# Fitting an antibody to a HutD/Ves family protein

The surface covered by this antibody was a patch of strands and loops, mixing aromatic rings, small residues and charged side chains. It belonged to a HutD/Ves family protein from Gammaproteobacteria.

Target sequence: MTQILTTQDYRNMPWKNGQGSTLELARSHGEGLDDFDWRVSIADVKAAGAFSFFQNRQRIIGVLEGEGLTLHVDKNPAVTLKQKEFFAFNGESEVYAELIQGAIRDFNVIYNPEKYQARLQWVNTALINSWVSGASEILIFNITPNLGGDY

Starting antibody, heavy and light variable domains: VH: QVQLPESGPRLVKPSETLSLTCSVSGESDPRIMYLYTWIRQHPGKGLEWIGNILRSGATFYSPSLKTRLTISIDTSKNQFYLRLNSATAADTAVYYCARAQLVQLGDEEGSPIMDVWGQGTTVTVSS VL: DIVMTQSPLSLPVTPGEPASISCRSSQSYVDSDSIPNVDWYLQKPGQSPQLLIYLVSKRASGVPDRFSGSGSGTYFTLKISRVEAEDVGVYYCMQRTKFPITFGQGTKVEIK

Predicted starting complex, target first:
């Protein structure tokens, strides 16, 4: 059950204000914002702002491009997130993001924790040519340099 | 319709604590992030941001006021509060509460826009 | 802290004519691909401030299309294509890209 997706398979979802887009790479099923068990996307973030609420979901984000962002999650101390770093948080959390310097591109995994656990790892394909995983779903995203998820 | 009346004493003596309440009514969607804000306007002057609070209780304070400032929220009463210790005449102003509502930019991102303001309450600090 | 500087601070106008207010930030918020969090407010006499423009150029609900916003980098402009008597008041730009949130000094628009 291996699928290879290309840019033609991704769903480009322009933002309502026309000033950005979300590129959905894959989802488990469904068509809406709340009817999936897991969803993987890339977003171009060009302004400081808040993250949407996702009931009964967990989120993992990573910065693919740009100088990063500072995250204000609930009452917790602020967290700086830069390239090649991942950050997990509750999809129901109140999150406000500030750009450190300029626009970023981020990688998002949103999933139902009652059905899935998710892990992301950075993989350098120049060093690793095989994997073994017991995950029920495995997604590999090639973005040179290598960044991917292992579920 | 969302409304944000401010309340509290209109006269505060120097060195005492300035305390105000903002009562929030008409909010309905728990999935929207709100940013609750205090702003003041000194006599004949412009607007000054005091600080924000999230429904979770996270706070953001103006650096110039931070050492004297406490903002808190009681979600069971739909109220958020301003306390400014050690009041001086420089704290005389019209105090506004405001609310920022998330305007969705994309599926997963939005921008909190201050679209609702209270009517303002004048607080005078004098002996 | 990002300082927002408005010009002019006082703007007498004649009804039916255009008006323009500028706002300059003390530092660039983002590179050319980013959208600054800059908003514009109007405080009519005796009223609370009201939102006119958000995210540089987007009109708030119920705001007439004679109001428009533009800008990038450190320079932002609010334009009124045809001033009406109800447009008098003090206009503020505001940035919320980074805390602390800061306002411009205000531009008082009044009828000549």
């Amino acid at each position: 059950m291996t699928q290879i997706l290309t840019t033609q398979d991704y769903r480009n979802m322009p933002w309502k204000n026309g000033q950005g887009s979300t590129l959905e790479l894959a989802r488990s099923h469904g068509e809406g914002l709340d009817d999936f068990d897991w969803r993987v996307s890339i977003a171009d973030v060009k302004a400081a702002g808040a993250f949407s609420f996702f009931q009964n979901r967990q989120r993992i984000i990573g910065v693919l491009e740009g100088e990063g962002l500072t995250l204000h999650v609930d009452k917790n101390p602020a967290v700086t997130l830069k390239q090649k770093e991942f950050f997990a948080f509750n999809g129901e959390s109140e999150v406000y993001a500030e750009l450190i310097q300029g626009a970023i591109r981020d990688f998002n995994v949103i999933y139902n924790p009652e059905k899935y656990q998710a892990r992301l790892q950075w993989v350098n394909t120049a060093l690793i040519n095989s994997w073994v995983s017991g995950a029920s779903e495995i997604l590999i995203f090639n973005i040179t340099p290598n960044l991917g998820g292992d579920y | 319709q969302v409304q944000l009346p401010e309340s509290g004493p209109r006269l505060v003596k120097p060195s005492e604590t300035l305390s105000l309440t903002c009562s929030v009514s008409g909010e309905s969607d728990p999935r929207i992030m709100y940013l609750y804000t205090w702003i003041r306007q000194h006599p004949g002057k412009g607007l000054e941001w005091i600080g924000n609070i999230l429904r979770s209780g996270a706070t953001f304070y103006s650096p110039s006021l931070k050492t004297r400032l406490t903002i808190s929220i009681d979600t069971s009463k739909n109220q958020f509060y301003l306390r400014l210790n050690s009041a001086t005449a420089a704290d005389t102003a019209v105090y506004y509460c405001a609310r920022a509502q998330l305007v969705q930019l994309g599926d997963e991102e939005g921008s909190p826009i201050m679209d609702v303001w209270g009517q303002g309450t004048t607080v005078t600090v004098s002996s | 802290d990002i300082v927002m500087t408005q010009s002019p601070l006082s703007l007498p106008v004649t009804p039916g004519e255009p008006a323009s207010i500028s706002c300059r930030s003390s530092q660039s918020y983002v590179d050319s691909d980013s959208i600054p969090n800059v908003d514009w407010y109007l405080q009519k006499p005796g009223q609370s401030p009201q939102l006119l423009i958000y995210l540089v150029s987007k009109r708030a609900s119920g705001v007439p299309d004679r109001f428009s916003g533009s800008g990038s980098g450190t320079y932002f402009t609010l334009k009124i294509s045809r001033v009406e008597a109800e447009d008098v008041g003090v206009y503020y730009c505001m940035q919320r890209t980074k805390f602390p949130i800061t306002f411009g000094q205000g531009t008082k628009v009044e009828i000549k």

Residues are numbered sequentially along each chain, without an antibody numbering scheme. All structures and effects on binding came from computed models of the complex, and none was measured. Each mutant was built on the best design so far, called the template, and compared with it.

## Mutant 1: heavy Q104D + light T97L

Heavy Q104D + light T97L was expected to hurt binding. It added a negative charge to CDR-H3 and replaced a small polar side chain in CDR-L3 with a hydrophobic one. Neither this mutant nor the starting antibody could be placed reliably on the target, so no contacts explained the decline.

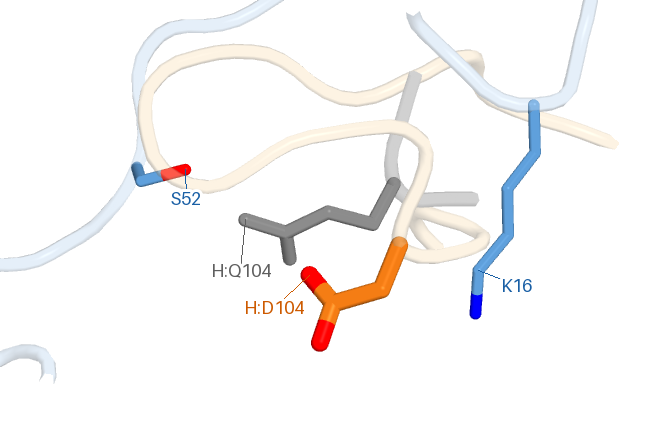
Heavy Q104D near target Lys16 and Ser52, with the old side chain in gray, the new one in orange and target residues in blue. The close-ups each come from a single predicted structure, whose polar contacts are dashed; the text follows the consensus of the predictions, so the two can differ.

## Mutant 2: heavy F60Y + light S34G

Heavy F60Y + light S34G was also expected to hurt. Tyrosine added a hydroxyl to a CDR-H2 ring, while glycine removed a side chain from CDR-L1 and may have loosened that loop. With the binding arrangement still uncertain, the cause remained unclear.

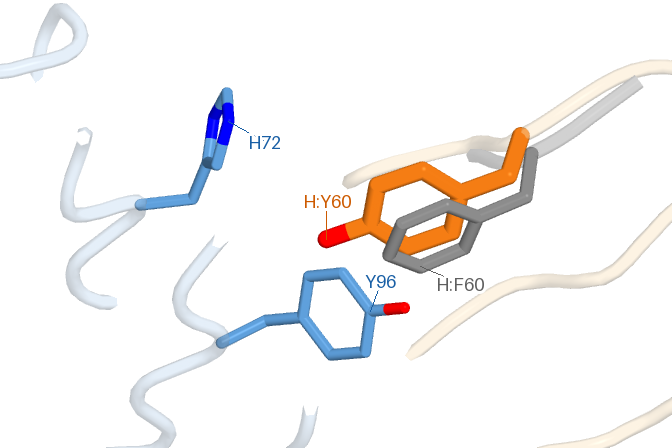
Heavy F60Y beside target His72 and Tyr96, with the old antibody superimposed on the new pose.

## Mutant 3: heavy G57H + G106R

The prediction for heavy G57H + G106R was that it would hurt. Both mutations replaced glycine with a large side chain, in CDR-H2 and CDR-H3 respectively. Such changes can restrict the shapes a loop adopts, but there was no dependable complex in which to check that idea.

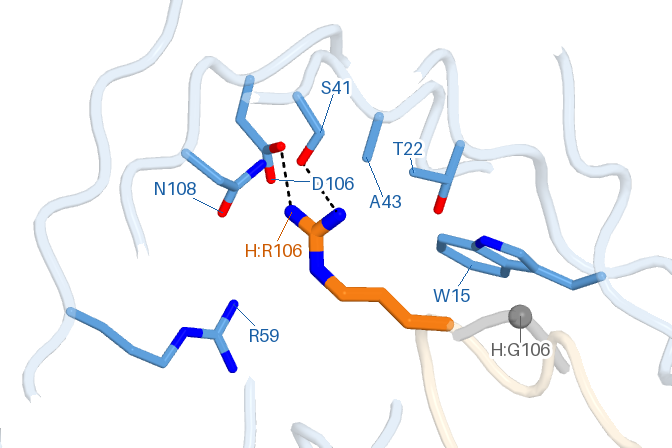
Heavy G106R with target residues including Trp15, Arg59 and Asp106.

## Mutant 4: heavy P30L + R55L

Introducing two leucines, heavy P30L + R55L, was expected to hurt. CDR-H1 lost a rigid proline and CDR-H2 lost a positive charge. The added hydrophobic surface gave the antibody no settled position on the target, and the starting sequence remained the template.

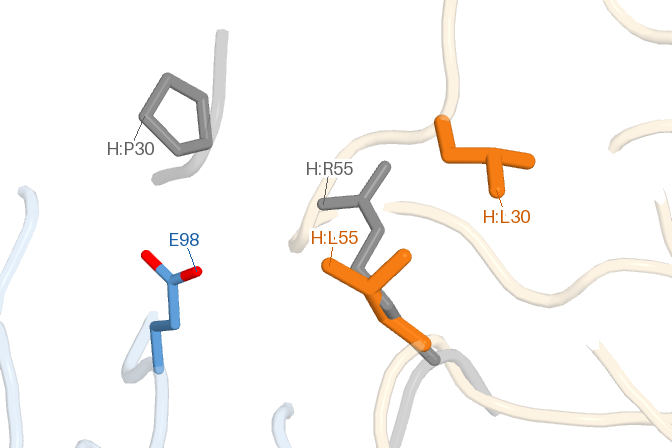
Heavy P30L + R55L and target Glu98, with the old antibody overlaid on the new pose.

## Mutant 5: heavy E108D + E109F

Heavy E108D + E109F was expected to help greatly, and it became the template. The antibody now had a credible position on the target. In CDR-H3, heavy Asp108 made a backbone-to-backbone hydrogen bond with target Ser52, while heavy Phe109 nestled against target Trp15, Val45, Ala48, Gly49, Ala50 and Phe51.

That largely nonpolar patch probably suited an aromatic ring much better than a glutamate, whose charge is costly to bury. The two mutations arrived together, however, so their contributions could not be separated.

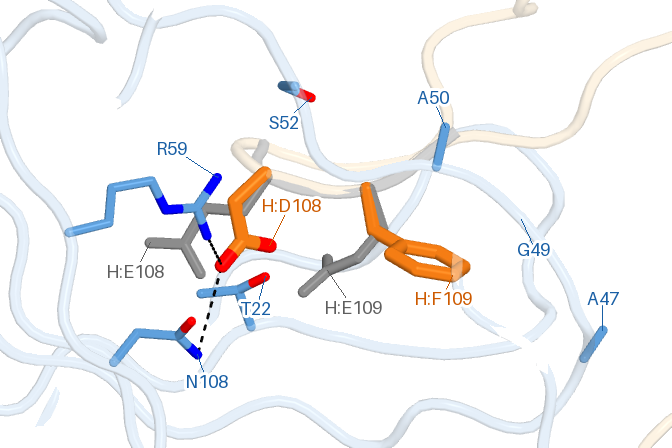
Heavy E108D + E109F among target residues including Gly49, Ala50, Ser52 and Arg59.

## Mutant 6: heavy Q104L + F109M

Little change was expected from heavy Q104L + F109M, so the template stayed. Heavy Met109 kept the contacts with target Trp15, Val45, Gly49 and Phe51, lost Ala48 and Ala50, and gained a backbone hydrogen bond to Asn17. Heavy position 104 went from grazing target Lys16 to resting against Ser52.

Elsewhere, light Ser34 met target Lys46, and light Ile35 formed a backbone hydrogen bond with target Gly18. Flexible methionine may have filled much of the ring's space, with the new contacts making up the difference.

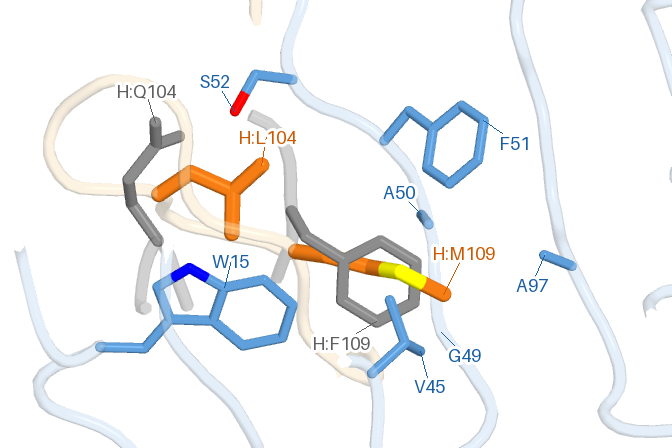
Heavy Q104L + F109M with target residues including Trp15, Val45, Phe51 and Ser52.

## Mutant 7: heavy F109L + light F99W

Heavy F109L + light F99W was expected to hurt badly. Heavy Leu109 retained all of phenylalanine's partners except target Ala48. In CDR-L3, light Trp99 still lay against target Tyr96 and Glu98, and added a hydrogen bond to the latter.

These small differences did not explain so large a loss. Branched leucine may have fitted less snugly, or the bigger tryptophan may have been hard to accommodate.

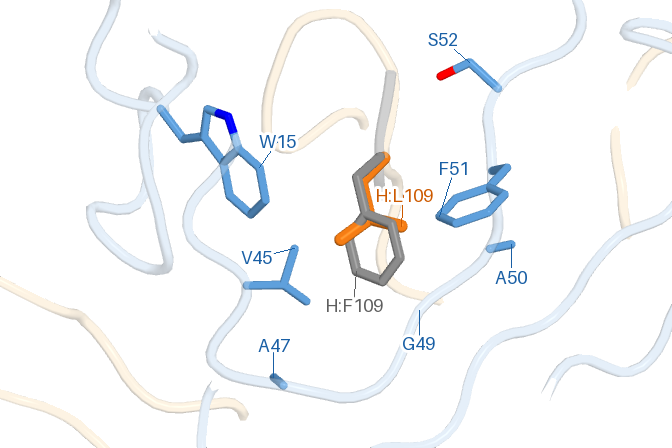
Heavy F109L with target residues including Trp15, Val45, Ala50 and Phe51.

## Mutant 8: heavy L54V + D108T

Together, heavy L54V + D108T were expected to hurt. Heavy Val54 in CDR-H2 touched target Glu94, as leucine had. Heavy Thr108 kept the backbone pairing with target Ser52, added further hydrogen bonding there and reached target Phe54. Light Phe99 also gained a backbone hydrogen bond to target Glu98.

The contacts therefore offered no clear explanation. One possibility was the loss of a negative charge near target Arg59.

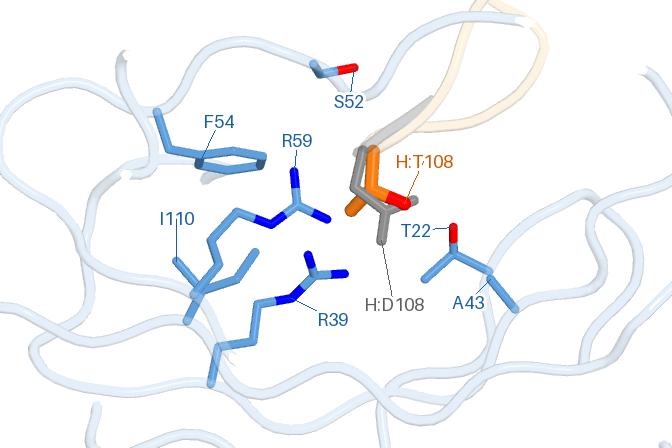
Heavy D108T with target residues including Arg39, Ser52, Phe54 and Arg59.

## Mutant 9: heavy L54F + P112L

Heavy L54F + P112L was expected to help, and both mutations were carried forward. Heavy Phe54 preserved the contact with target Glu94 and extended to Tyr96, which heavy Leu112 in CDR-H3 touched just as proline had. Fuller packing around that tyrosine was a plausible benefit.

Light Lys58 also gained a hydrogen bond to the backbone of target Lys16. There were apparent costs: heavy Asp107 lost its backbone hydrogen bond to target Ser52 and approached the similarly charged Glu24, while light Phe99 parted from target Glu98.

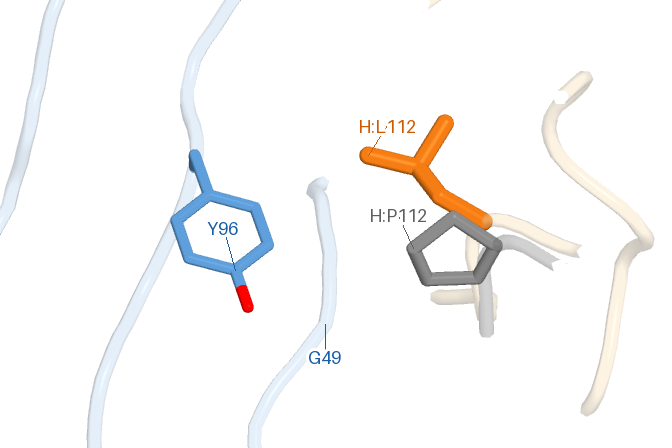
Heavy P112L beside target Gly49 and Tyr96.

## Mutant 10: heavy A58D + light N37W

Combining heavy A58D + light N37W was expected to hurt. Heavy Ala58 in CDR-H2 had sat against target Lys75, whereas aspartate only brushed His72, Asp74 and Lys75. In CDR-L1, light Trp37 kept a hydrogen bond to the backbone of target Ala48 and added packing with Gln19, Ala47 and Ala48.

Meanwhile, heavy Phe109 lost target Ala97, light Ile35 lost target Lys46, and light Leu55 lost target Asn17. The bulky tryptophan may have displaced its neighbors, or the aspartate may have been unwelcome near target Asp74.

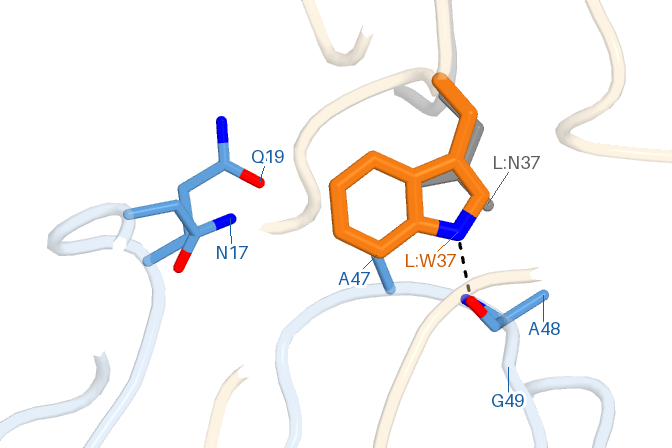
Light N37W with target Asn17, Gln19, Ala47, Ala48 and Gly49.

## Mutant 11: heavy F60M + F109I

Heavy F60M + F109I was expected to hurt severely. Heavy Met60 maintained the contact with target His72. Heavy Ile109 held on to target Val45, Gly49 and a backbone hydrogen bond to Ser52, but lost Trp15, Ala48, Ala50, Phe51 and Ala97. Heavy Phe54 also came away from target Tyr96.

Isoleucine branches close to the backbone and probably could not span the patch as phenylalanine had, although a cost from heavy F60M could not be excluded.

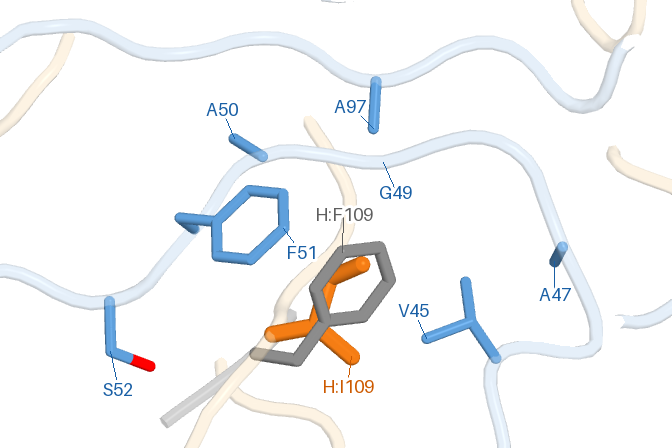
Heavy F109I with target residues including Val45, Gly49, Phe51 and Ala97.

## Mutant 12: heavy F60V + G110T

The pair heavy F60V + G110T was expected to hurt a great deal. In the template, heavy Phe60 touched target His72, and heavy Gly110 hydrogen-bonded to target Ala50, backbone to backbone. The mutant could no longer be positioned with confidence. That close approach of backbones may have left no room for threonine, and valine may have been too short to reach the histidine.

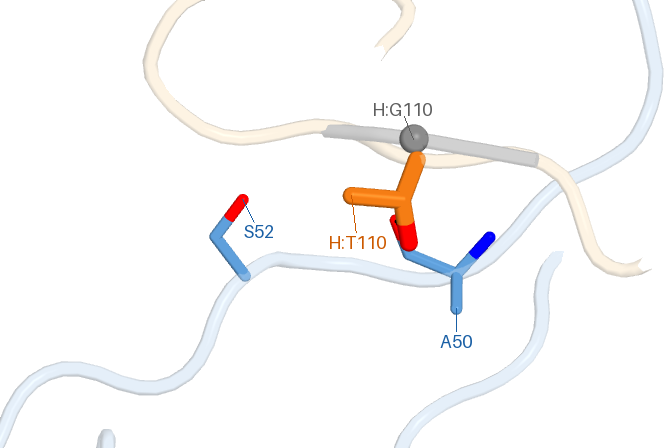
Heavy G110T near target Ala50 and Ser52.

## Mutant 13: light V30S + K58D

Light V30S + K58D was expected to help, making it the new template. Light position 30, in CDR-L1, had no consistent target contact before or after. In CDR-L2, light Lys58 had hydrogen-bonded to the backbone of target Lys16 and leaned on Asn17, whereas aspartate hydrogen-bonded to Asn17.

Heavy Leu105 traded packing against target Asn17 for a backbone hydrogen bond to Trp15. Heavy Asp107 moved clear of target Glu24, and heavy Phe109 lost touch with target Trp15. Reversing a positive charge near target Lys16 may have been favorable, but an indirect effect of light V30S was also possible.

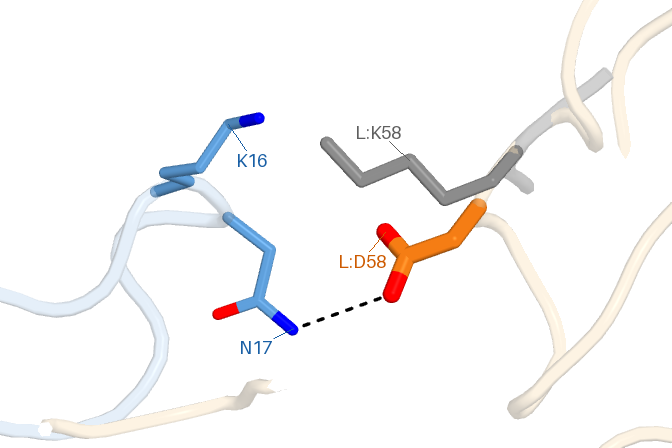
Light K58D beside target Lys16 and Asn17.

## Mutant 14: heavy R31K + L102W

Heavy R31K + L102W was expected to make little difference and was not kept. In CDR-H1, lysine lay against target Phe53 as arginine had. In CDR-H3, heavy Trp102 retained the contact with target Ala50, hydrogen-bonded to its backbone and reached Ser52.

Heavy Met33 picked up target Val95, and heavy Gln104 switched its hydrogen bond from target Ser52 to Lys16. However, heavy Leu105 lost its bond to target Trp15, and heavy Phe109 lost target Ala97. The gains and losses seemed to cancel.

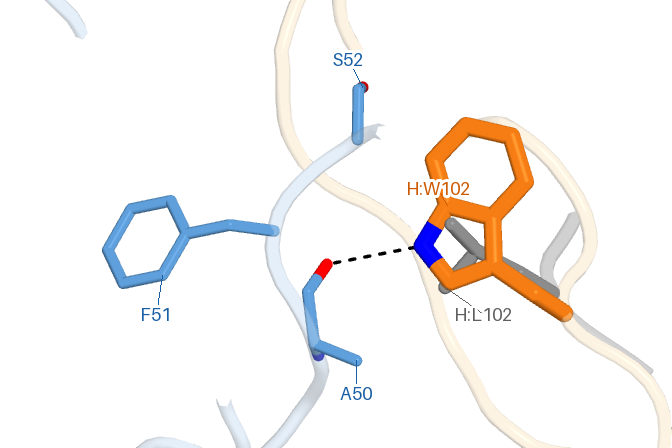
Heavy L102W with target Ala50, Phe51 and Ser52.

## Mutant 15: heavy S56D + light N37Q

Heavy S56D + light N37Q was expected to hurt sharply. Heavy Ser56 in CDR-H2 had touched target Asp74 and hydrogen-bonded to Glu94 through both side chain and backbone. Aspartate lost the side-chain bond and put a negative charge beside both acids, making repulsion a likely cause.

Light Gln37 preserved the hydrogen bond to target Ala48, though its own effect was not isolated. Heavy Leu105 lost its bond to target Trp15, and new CDR-H3 contacts with target Thr22 and Ala48 evidently did not compensate.

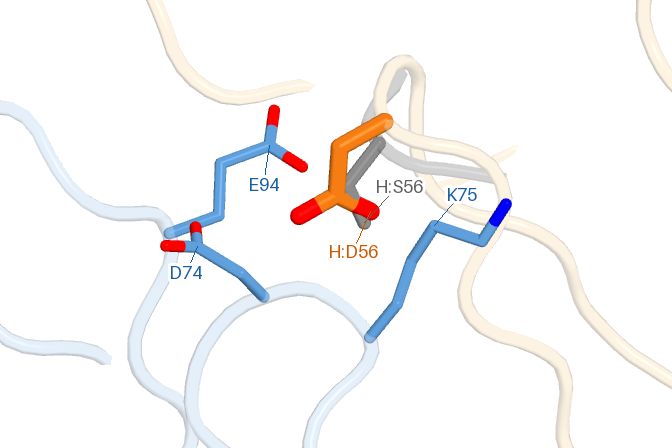
Heavy S56D with target Asp74, Lys75 and Glu94.

## Mutant 16: heavy L102S + L112R

Replacing two CDR-H3 leucines, heavy L102S + L112R, was expected to hurt greatly. Both had packed against target Ala50, and heavy Leu112 also met target Tyr96. The mutant had no trustworthy placement. A small polar serine and a charged arginine probably made poor substitutes on this hydrophobic surface, though either could have been responsible.

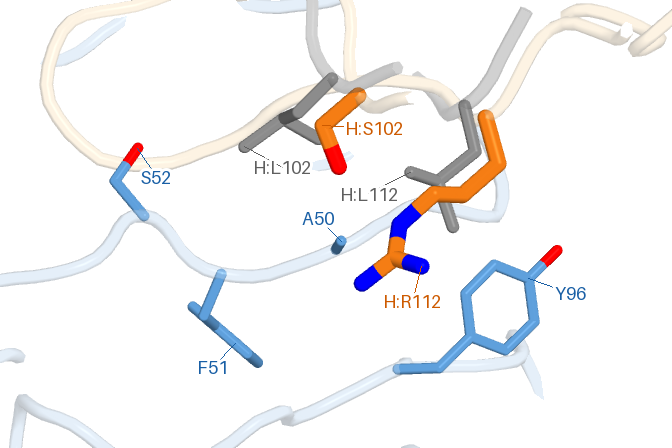
Heavy L102S + L112R with target Ala50, Phe51, Ser52 and Tyr96.

## The final design

Mutant 13 was the best overall, carrying heavy L54F + E108D + E109F + P112L and light V30S + K58D. It was predicted to bind far better than the starting antibody, with moderate confidence in the modelled interface.

Final sequence: VH: QVQLPESGPRLVKPSETLSLTCSVSGESDPRIMYLYTWIRQHPGKGLEWIGNIFRSGATFYSPSLKTRLTISIDTSKNQFYLRLNSATAADTAVYYCARAQLVQLGDDFGSLIMDVWGQGTTVTVSS VL: DIVMTQSPLSLPVTPGEPASISCRSSQSYSDSDSIPNVDWYLQKPGQSPQLLIYLVSDRASGVPDRFSGSGSGTYFTLKISRVEAEDVGVYYCMQRTKFPITFGQGTKVEIK

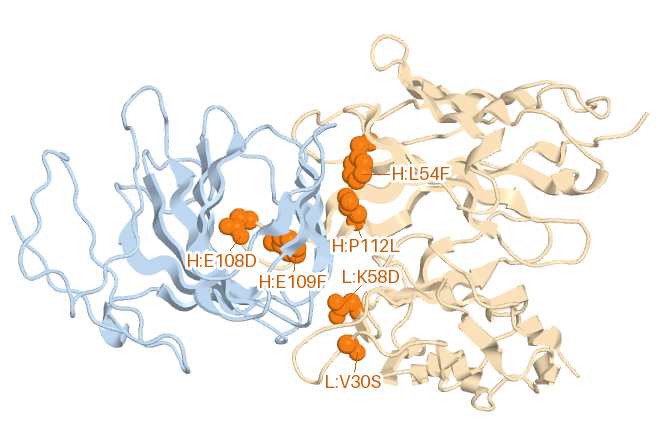
The whole final complex, with the target in pale blue, the antibody in pale orange and side chains that differ from the start as orange spheres.

## What this target wants from a binder

The predictions favored an interface centered on CDR-H3, although paired mutations left each position's preference an inference. Heavy position 109 suited phenylalanine, which finally covered target Val45, Gly49, Ala50, Phe51 and Ala97; methionine appeared tolerable. Beside it, heavy Asp107 and Asp108 formed salt bridges with target Arg39 and Arg59 respectively. Glycine at heavy 110 paired with the backbone of target Ala50, and leucines at heavy 102 and 112 packed around that alanine.

Around this core, the models favored an aromatic ring at heavy 54 against target Tyr96, and a small neutral hydrogen-bond donor at heavy 56 beside target Glu94. On the light chain, they favored compact polar residues, with Asn37 bonding to target Ala48 and Asp58 to target Asn17.

The predictions argued against branched aliphatic residues at heavy 109, added bulk at heavy 110 or light 37, polar replacements for the leucines at heavy 102 and 112, and negative charge facing target Asp74 and Glu94.